User: The target is futalosine hydrolase from Streptomyces.

Target sequence: MISAGIGGGFSGVVDVGGVVVADEIVAADLGAETADGFASVTDLGFGTVRHLPPPELVRAVADATGAVRGSVLTVSTVTGSAARASVLRKAHPRAAAEAMEGFGVAEAAVRLGVPVIEVRGVSNLVGPRERETWRIGDALGVLGDALGAMAPVIDRWRASL

Starting nanobody, numbered sequentially rather than by an antibody scheme: QVQLVESGGGLVQAGDSLRLSCAASGRTDSIRLAGWFRQALGKEREFVAVISLGSGLSYYTDSVKGRFTISRDNAKNTVYLQMNSLKPEDTAVYYCARLNSVNGSGVFLPERWDYWGQGTQVTVSS

A model of the two together, with the target as the first chain:
């Protein structure tokens, strides 16, 4: 199962026009605020907030596409400030990109008993929402190239199972 | 040099579906992106959806995700907008657009787009 789309990149990890492949898919907004700060649903003992795509597949996709490997954070509200971006980076030191769908797709893949991979074309850096500067066209282009390059990799990996 | 002809607008009730079409003619070989915008009475023209004509990958404004689908038929030089689960707030004139450059910023900004259709009215009654 492939989760693919546009995302925000974390500054210093990936540039606008880059591609990210998730080695970890994280639900960044699932949990509770406590006296000691944010606690995830996993911290509270109610479930999982992360999924790990197959490591060999992630490596092969990254090699074929030139994608940056890292955590892709799933959020329910798009990050719109430098302060919130800093909080996310501190909580997730390996964060490379932010999107809204990856954890939901990973949950569906687990229920179906199939592997998942997430790939994002980066249209903007995570931070203030200056939507007029977002490079959606560039991100769609690089994502299209990445999906083309990873198709034979996925086919070979599937055949090797 | 490029002409865009929209069709498929009309008056429908909330919950109904409509499919808009946008046929392009003329010198289309340099066009990379196709999009849909809409303009409600008294409001600025706003971005709805974009599709890469090469890859078929698309992007949507938040208010239409899961309800609208942009698609293309490159053989017919035609782009579609399938609009499901229509709401009164979807009422607008819908414009199709084409953009030559893939690498430009600001696809949300109407002034960045090279070619425009004449618009087709979509009215969703409650």
């Amino acid at each position: 199962m492939i989760s693919a789309g546009i995302g925000g990149g974390f500054s210093g990890v990936v540039d606008v026009g880059g591609v990210v492949v998730a080695d970890e898919i994280v639900a960044a907004d699932l949990g509770a605020e406590t006296a000691d700060g944010f606690a995830s649903v996993t911290d509270l003992g109610f479930g999982t907030v992360r999924h790990l795509p197959p490591p060999e597949l992630v490596r092969a996709v990254a090699d074929a596409t030139g994608a940056v490997r890292g955590s892709v954070l799933t959020v329910s509200t798009v990050t719109g400030s430098a302060a919130r971006a800093s909080v996310l980076r501190k909580a997730h030191p390996r964060a490379a990109a932010e999107a809204m769908e990856g954890f939901g797709v990973a949950e569906a893949a687990v229920r179906l008993g199939v592997p998942v991979i997430e790939v994002r074309g980066v249209s903007n850096l995570v931070g203030p929402r200056e939507r007029e500067t977002w490079r959606i066209g560039d991100a769609l282009g690089v994502l299209g190239d990445a999906l083309g390059a990873m198709a034979p990799v996925i086919d070979r990996w599937r055949a090797s199972l | 040099q490029v002409q865009l002809v929209e069709s498929g607008g009309g008056l429908v009730q909330a919950g109904d579906s409509l499919r808009l079409s946008c046929a392009a003619s003329g010198r289309t070989d340099s066009i990379r992106l196709a999009g849909w915008f809409r303009q409600a009475l008294g409001k600025e023209r706003e971005f709805v959806a974009v599709i890469s004509l090469g890859s078929g990958l698309s992007y949507y404004t938040d208010s239409v995700k899961g309800r609208f689908t942009i698609s293309r038929d490159n053989a017919k030089n035609t782009v579609y907008l399938q609009m499901n689960s229509l709401k009164p707030e979807d009422t607008a004139v819908y414009y199709c657009a084409r953009l030559n450059s893939v690498n430009g910023s600001g696809v949300f900004l109407p002034e960045r787009w090279d070619y425009w259709g004449q618009g087709t009215q979509v009215t969703v009654s409650s």

Every structure and binding effect here is computed, not measured.

Val107 in the binder's CDR3 rests against the target's Ile136. Would you keep the V107Y design or drop it?

Model: Drop it; predicted binding suffers badly. The design has no reliably placed complex, so its new contacts are unknown. The space beside Ile136 may fit a compact valine but not a large aromatic ring. The starting nanobody remains the reference, the best design so far, on which each change is made.

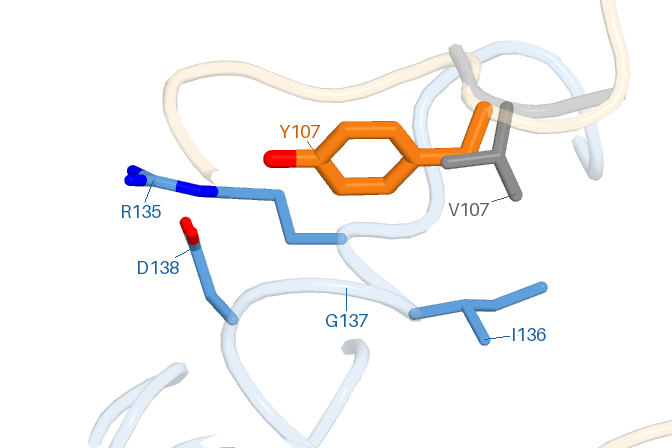
V107Y near target residues Arg135 to Asp138, with the old side chain gray, the new one orange and the target's residues blue. Each close-up shows one of several predicted models, with close polar atoms joined by dashes; the description keeps to bonds found in a majority of the models.

User: Ser105 in CDR3 only grazes the target from Glu132 to Arg135. Is the interaction likely to be reinforced by S105P?

Model: Yes, it is predicted to be reinforced. Pro105 settles against the target's Thr133 and Arg135, although the binder's Val102 loses its backbone hydrogen bond to target Asp138. Proline restricts the backbone and may hold the loop in a shape that suits this surface. This design becomes the reference.

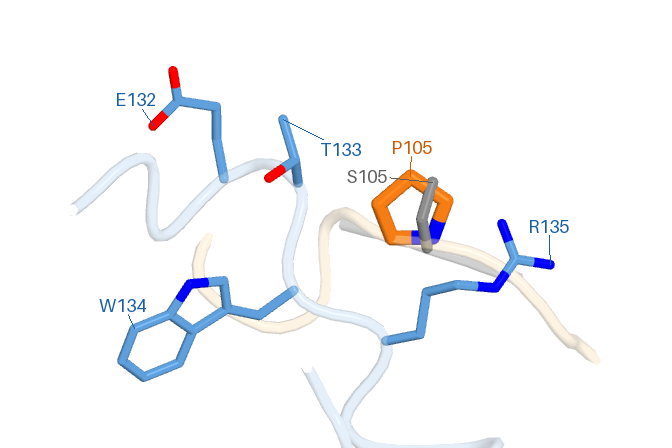
S105P with the target's Glu132, Thr133, Trp134 and Arg135.

User: Ser55 in CDR2 hardly reaches the target's Leu140 and Gly144. What happens to affinity when S55H is introduced?

Model: Predicted affinity rises sharply. His55 lies against Gly141, Gly144 and Asp145 on a target helix and hydrogen bonds to Asp145. The glycines probably leave room for a ring to lie close to the helix, across a gap that serine cannot span. In CDR3, Val102 meets target Gly137 and regains its backbone bond to target Asp138, while Asn103 loses its packing against that aspartate. S55H is carried forward.

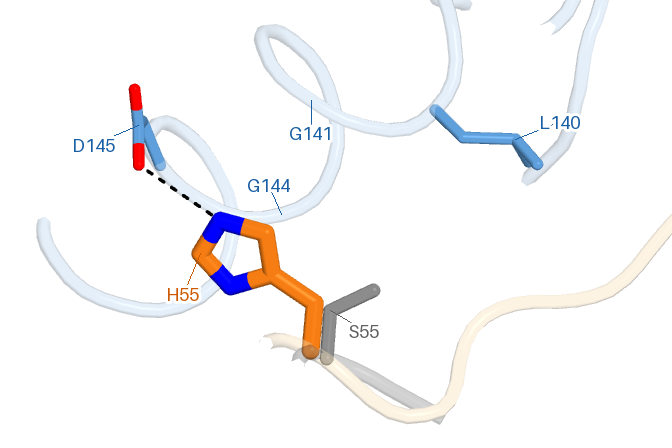
S55H with the target's Leu140, Gly141, Gly144 and Asp145.

User: Arg32 in CDR1 has no lasting contact with the target. Is the R32K design a stronger binder than the reference, or a weaker one?

Model: Neither; it is predicted to bind about equally well. Lys32 also makes no consistent contact, and trading one positive side chain for another away from the interface probably matters little. The reference keeps Arg32.

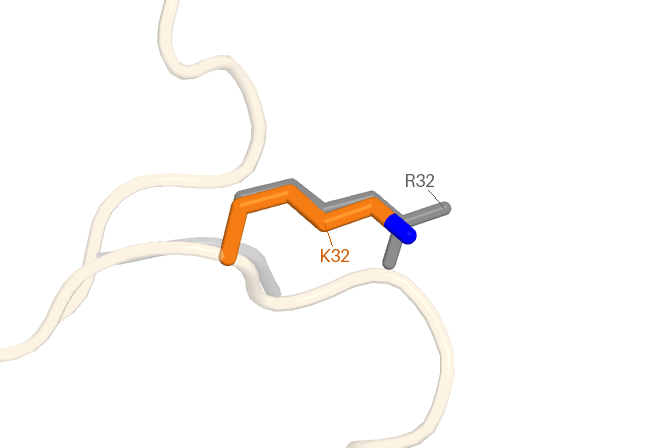
R32K, with no target residue near enough to be drawn.

User: In CDR3, Val102 touches target Gly137 and shares a backbone hydrogen bond with Asp138, while Phe108 lies against the target's Arg131, Trp134 and Ile136. Should I prioritize V102S/F108I when choosing which binders to make?

Model: Yes, prioritize it; computed binding rises. Ser102 keeps the contacts that valine makes, and Ile108 sits against the target's Arg131 and Glu132. Isoleucine may fit that spot more easily, or serine may suit the polar surroundings of Asp138, but neither change is isolated, so neither can take the credit. Both enter the reference.

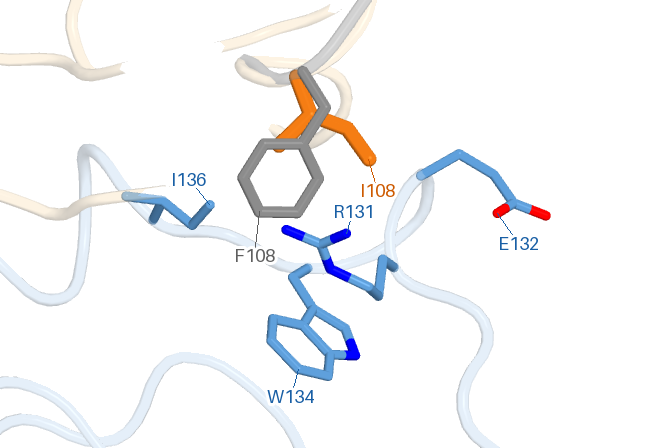
F108I with the target's Arg131, Glu132, Trp134 and Ile136.

User: The backbone of Gly104 in CDR3 hydrogen bonds to target Asp138. Does G104Q strengthen or weaken the complex?

Model: It weakens the modelled complex. Gln104 loses that bond and only brushes target Arg135. New backbone hydrogen bonds, from binder Asn103 to target Arg135 and from binder Gly106 to target Trp134, do not compensate. The loop may need glycine's small size or backbone freedom to approach Asp138 well. Gly104 stays.

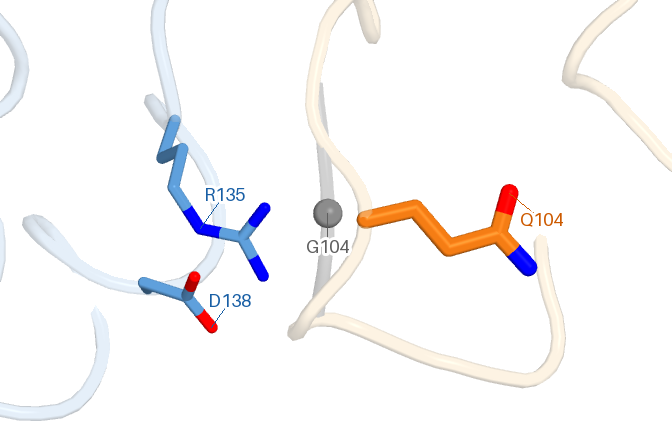
G104Q with the target's Arg135 and Asp138.

User: Ile108 in CDR3 leans on the target's Arg131 and Glu132. Would you keep the I108D design or drop it?

Model: Drop it; binding is expected to suffer greatly. Asp108 forms a salt bridge with Arg131, and binder Gly106 gains a backbone bond to target Trp134, but the isoleucine's packing is gone. A charge pair probably cannot repay that loss and the cost of stripping water from aspartate, and nearby Glu132 may repel it. The reference keeps Ile108.

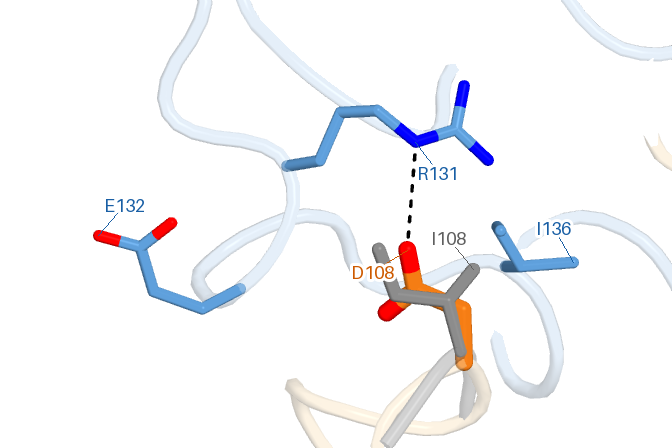
I108D with the target's Arg131, Glu132 and Ile136.

User: Pro105 in CDR3 contacts the target's Thr133 and Arg135. Is the interaction likely to be reinforced by P105S?

Model: No, the prediction is that it is undermined. Ser105 still meets Arg135 but no longer rests on Thr133, and binder Ser102 loses both its contact with target Gly137 and its backbone bond to Asp138. Proline is thus favored over serine in two different backgrounds, which supports a role in shaping the loop. Pro105 stays.

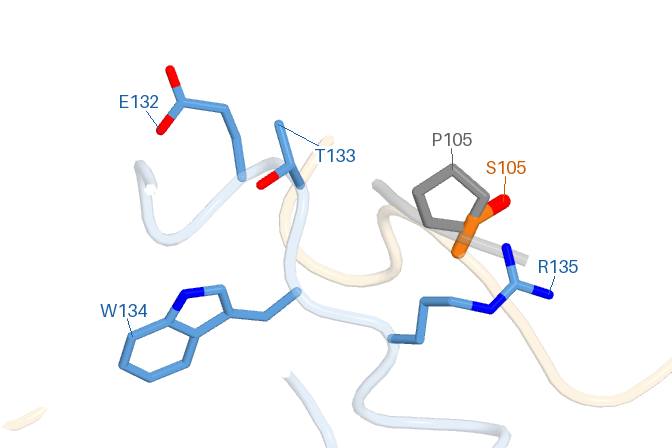
P105S with the target's Glu132, Thr133, Trp134 and Arg135.

User: What happens to affinity when P105T replaces that same proline, which sits against target Thr133 and Arg135?

Model: Computed affinity falls steeply. Thr105 retains only the Arg135 contact. Binder Ser102 parts from target Gly137 and binder Gly104 loses its bond to target Asp138, though binder Gly106 gains a backbone bond to target Trp134. Like serine, threonine lacks proline's ring, and its branched side chain may distort the turn further. The reference is unchanged.

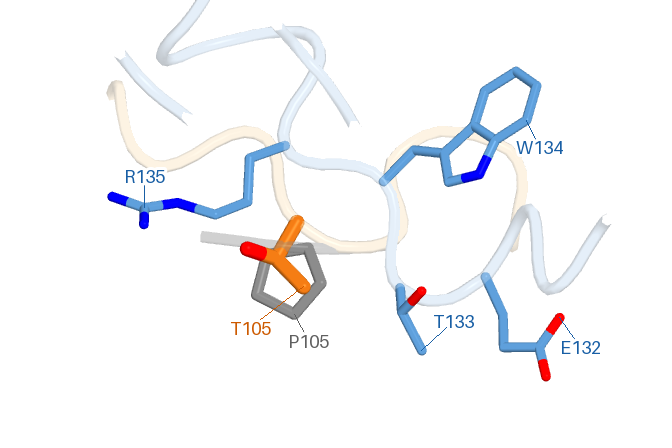
P105T with target residues Glu132 to Arg135.

User: G104W replaces the CDR3 glycine whose backbone bonds to target Asp138. Which better describes this design, a stronger binder than the reference or a weaker one?

Model: A much weaker one, by prediction. Trp104 finds no stable partner on the target, and the Asp138 bond disappears. Binder Pro105 leaves target Thr133, and the framework's Lys65 loses its salt bridge with target Glu101. The bond from binder Gly106 to target Trp134 appears again without rescuing the design. As with glutamine, a side chain here seems to unsettle the loop, and the bulkier one costs more. Gly104 is retained.

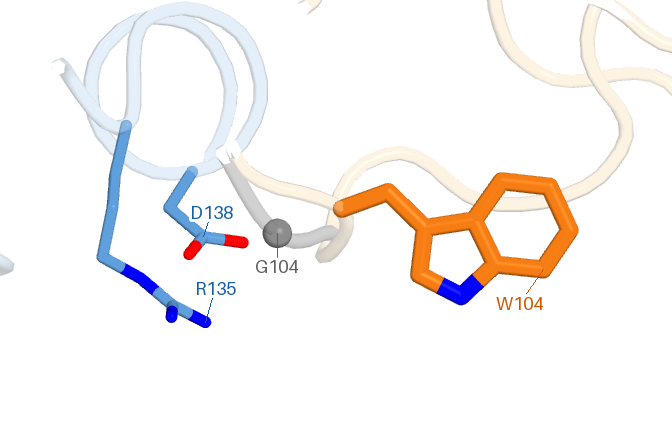
G104W with the target's Arg135 and Asp138.

User: Tyr59 in CDR2 lies against the target's Ile6 and Ile136. Should I prioritize Y59F?

Model: There is no particular reason to; predicted binding is essentially unchanged. Phe59 keeps both contacts and adds target Trp134. The ring appears to do the work on this hydrophobic patch, with little contribution from the hydroxyl. The reference keeps Tyr59.

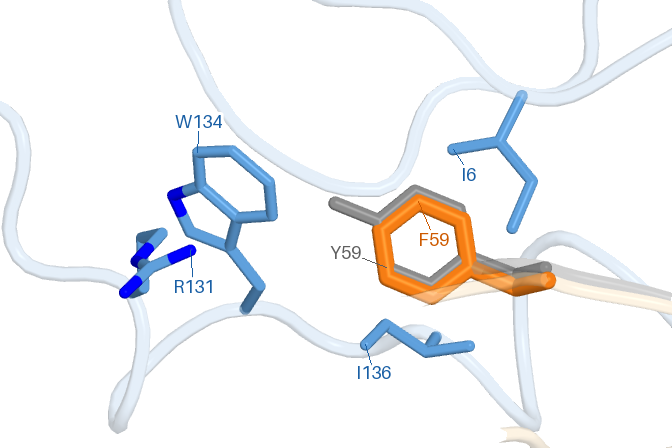
Y59F with the target's Ile6, Arg131, Trp134 and Ile136.

User: Ser102 in CDR3 touches target Gly137 and pairs its backbone with that of Asp138. Does S102K strengthen or weaken the complex?

Model: It does neither in the predictions. Lys102 preserves both interactions and also reaches target Gly141, with no clear benefit. The hydrogen bond uses only backbone atoms, which may explain why such different side chains are tolerated. Ser102 stays.

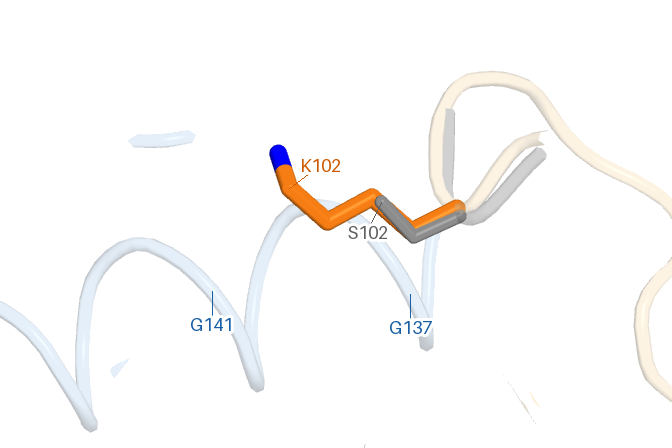
S102K with the target's Gly137 and Gly141.

User: Ser58 in CDR2 skims target Leu140, and Gly106 in CDR3 shares a backbone hydrogen bond with target Glu132. Would you keep the S58V/G106Y design or drop it?

Model: Drop it; modelled binding suffers. Val58 still only skims Leu140. Tyr106 gives up the Glu132 bond, lies against target Thr133 and Arg135, and hydrogen bonds to the latter. Binder Pro105 gains backbone bonds to target Ile136 and Gly137, and binder Ile108 reaches Ile136. However, binder His55 loses both its bond and its packing with target Asp145, and binder Ser102 leaves Gly137. The CDR3 gains may come at the expense of the histidine's hold, though the two changes cannot be judged separately. Neither is carried forward.

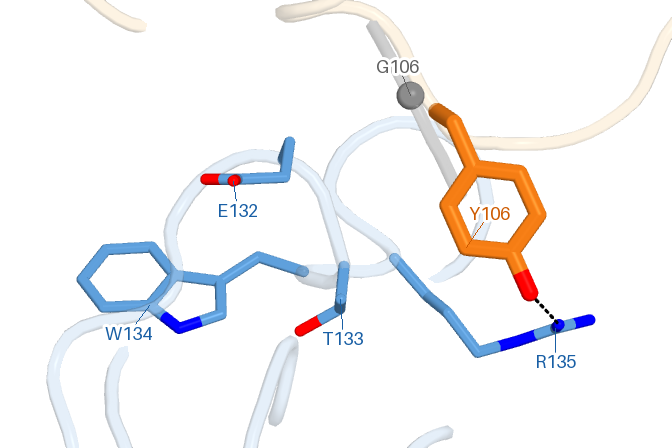
G106Y with the target's Glu132, Thr133, Trp134 and Arg135.

User: In the reference, Asn103 of CDR3 rests on target Asp138. Is the interaction likely to be reinforced by N103Q?

Model: No, it is expected to stay much as it is. Gln103 rests on Asp138 too, so the site seems to accept either length of amide side chain. The reference keeps Asn103.

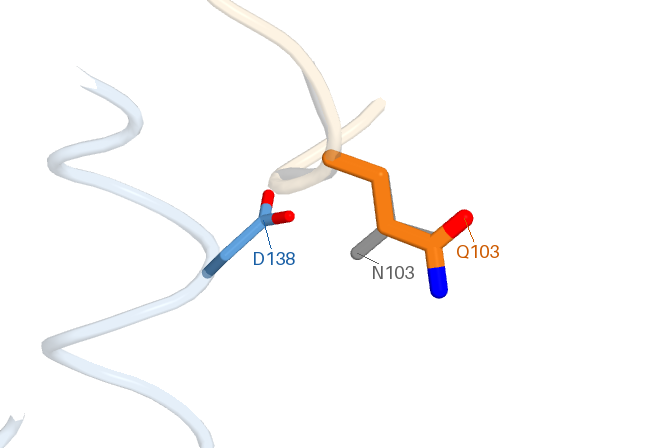
N103Q with the target's Asp138.

User: Binder Gly104 bonds through its backbone to target Asp138, and binder Pro105 touches target Thr133 and Arg135. What happens to affinity with G104S/P105S?

Model: Predicted affinity falls. Ser104 makes its own hydrogen bond to Asp138, but Ser105 only grazes Arg135, and binder Ser102 loses its contact with target Gly137 and its backbone bond to Asp138. P105S alone causes the same losses at Ser102, so removing proline may be enough to explain the result, and the effect of Ser104 remains unclear. The reference stands.

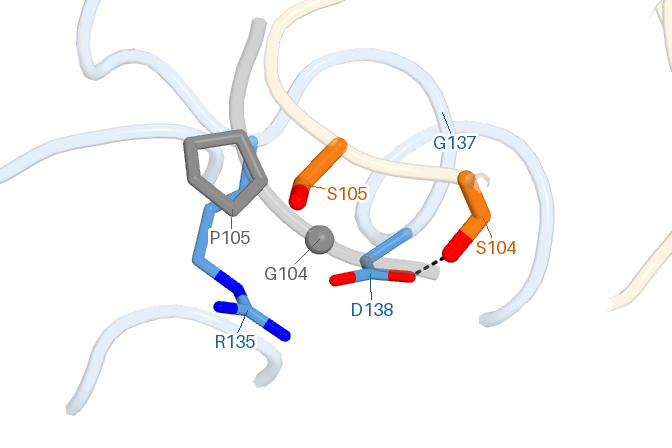
G104S/P105S, with the old binder laid onto the new pose, beside the target's Arg135, Gly137 and Asp138.

User: Ser58 in CDR2 makes only glancing contact with target Leu140. Is the S58A design a stronger binder than the reference, or a weaker one?

Model: Neither; its computed binding is about equivalent. Ala58 touches Leu140 just as lightly, suggesting that the serine hydroxyl adds little at this spot. Ser58 stays.

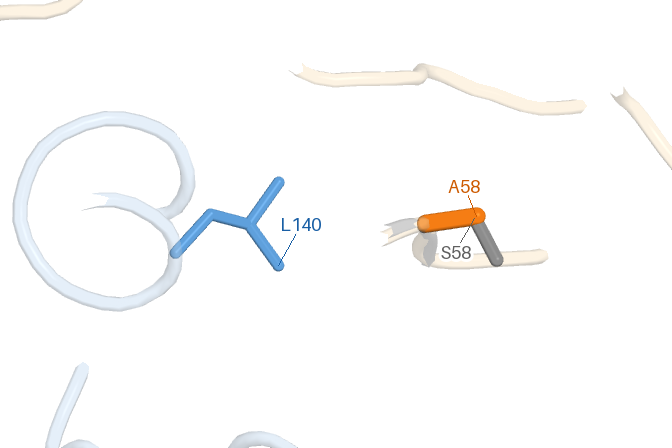
S58A with the target's Leu140.

User: Which design is best overall, and what does this target want from a binder?

Model: The best is S55H/V102S/S105P/F108I, which has a confidently modelled interface and is predicted to bind far better than the starting nanobody.

Its sequence: QVQLVESGGGLVQAGDSLRLSCAASGRTDSIRLAGWFRQALGKEREFVAVISLGHGLSYYTDSVKGRFTISRDNAKNTVYLQMNSLKPEDTAVYYCARLNSSNGPGVILPERWDYWGQGTQVTVSS

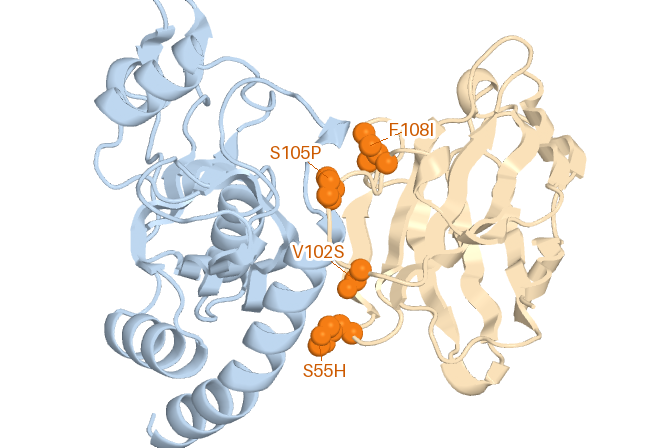
The whole final complex, with the target pale blue, the binder pale orange and the side chains of S55H/V102S/S105P/F108I as orange spheres.

The predictions favor a binder that follows the target's largely helical stretch from Arg131 to Leu147 with two loops. In CDR2, they favor histidine at 55, where a ring can lie over target Gly144 and hydrogen bond to Asp145, and an aromatic ring at 59 against target Ile6 and Ile136. The binder's Leu57 covers target Leu143 and Leu147, its Lys65 pairs with target Glu101, and its Leu109 touches target Glu132, though no design tests those three positions.

In CDR3, the predictions favor glycine at 104, proline at 105, and compact hydrophobic side chains at 107 and 108, with backbone hydrogen bonds from 102 and 104 to target Asp138 and from Gly106 to target Glu132. There is some freedom at binder positions 32, 58, 102 and 103, where the single changes have little effect.

They disfavor large side chains at binder position 104, serine or threonine at 105, tyrosine at 107 and aspartate at 108. An extra hydrogen bond or salt bridge is not expected to help when it comes at the cost of close packing or the fit of the CDR3 loop.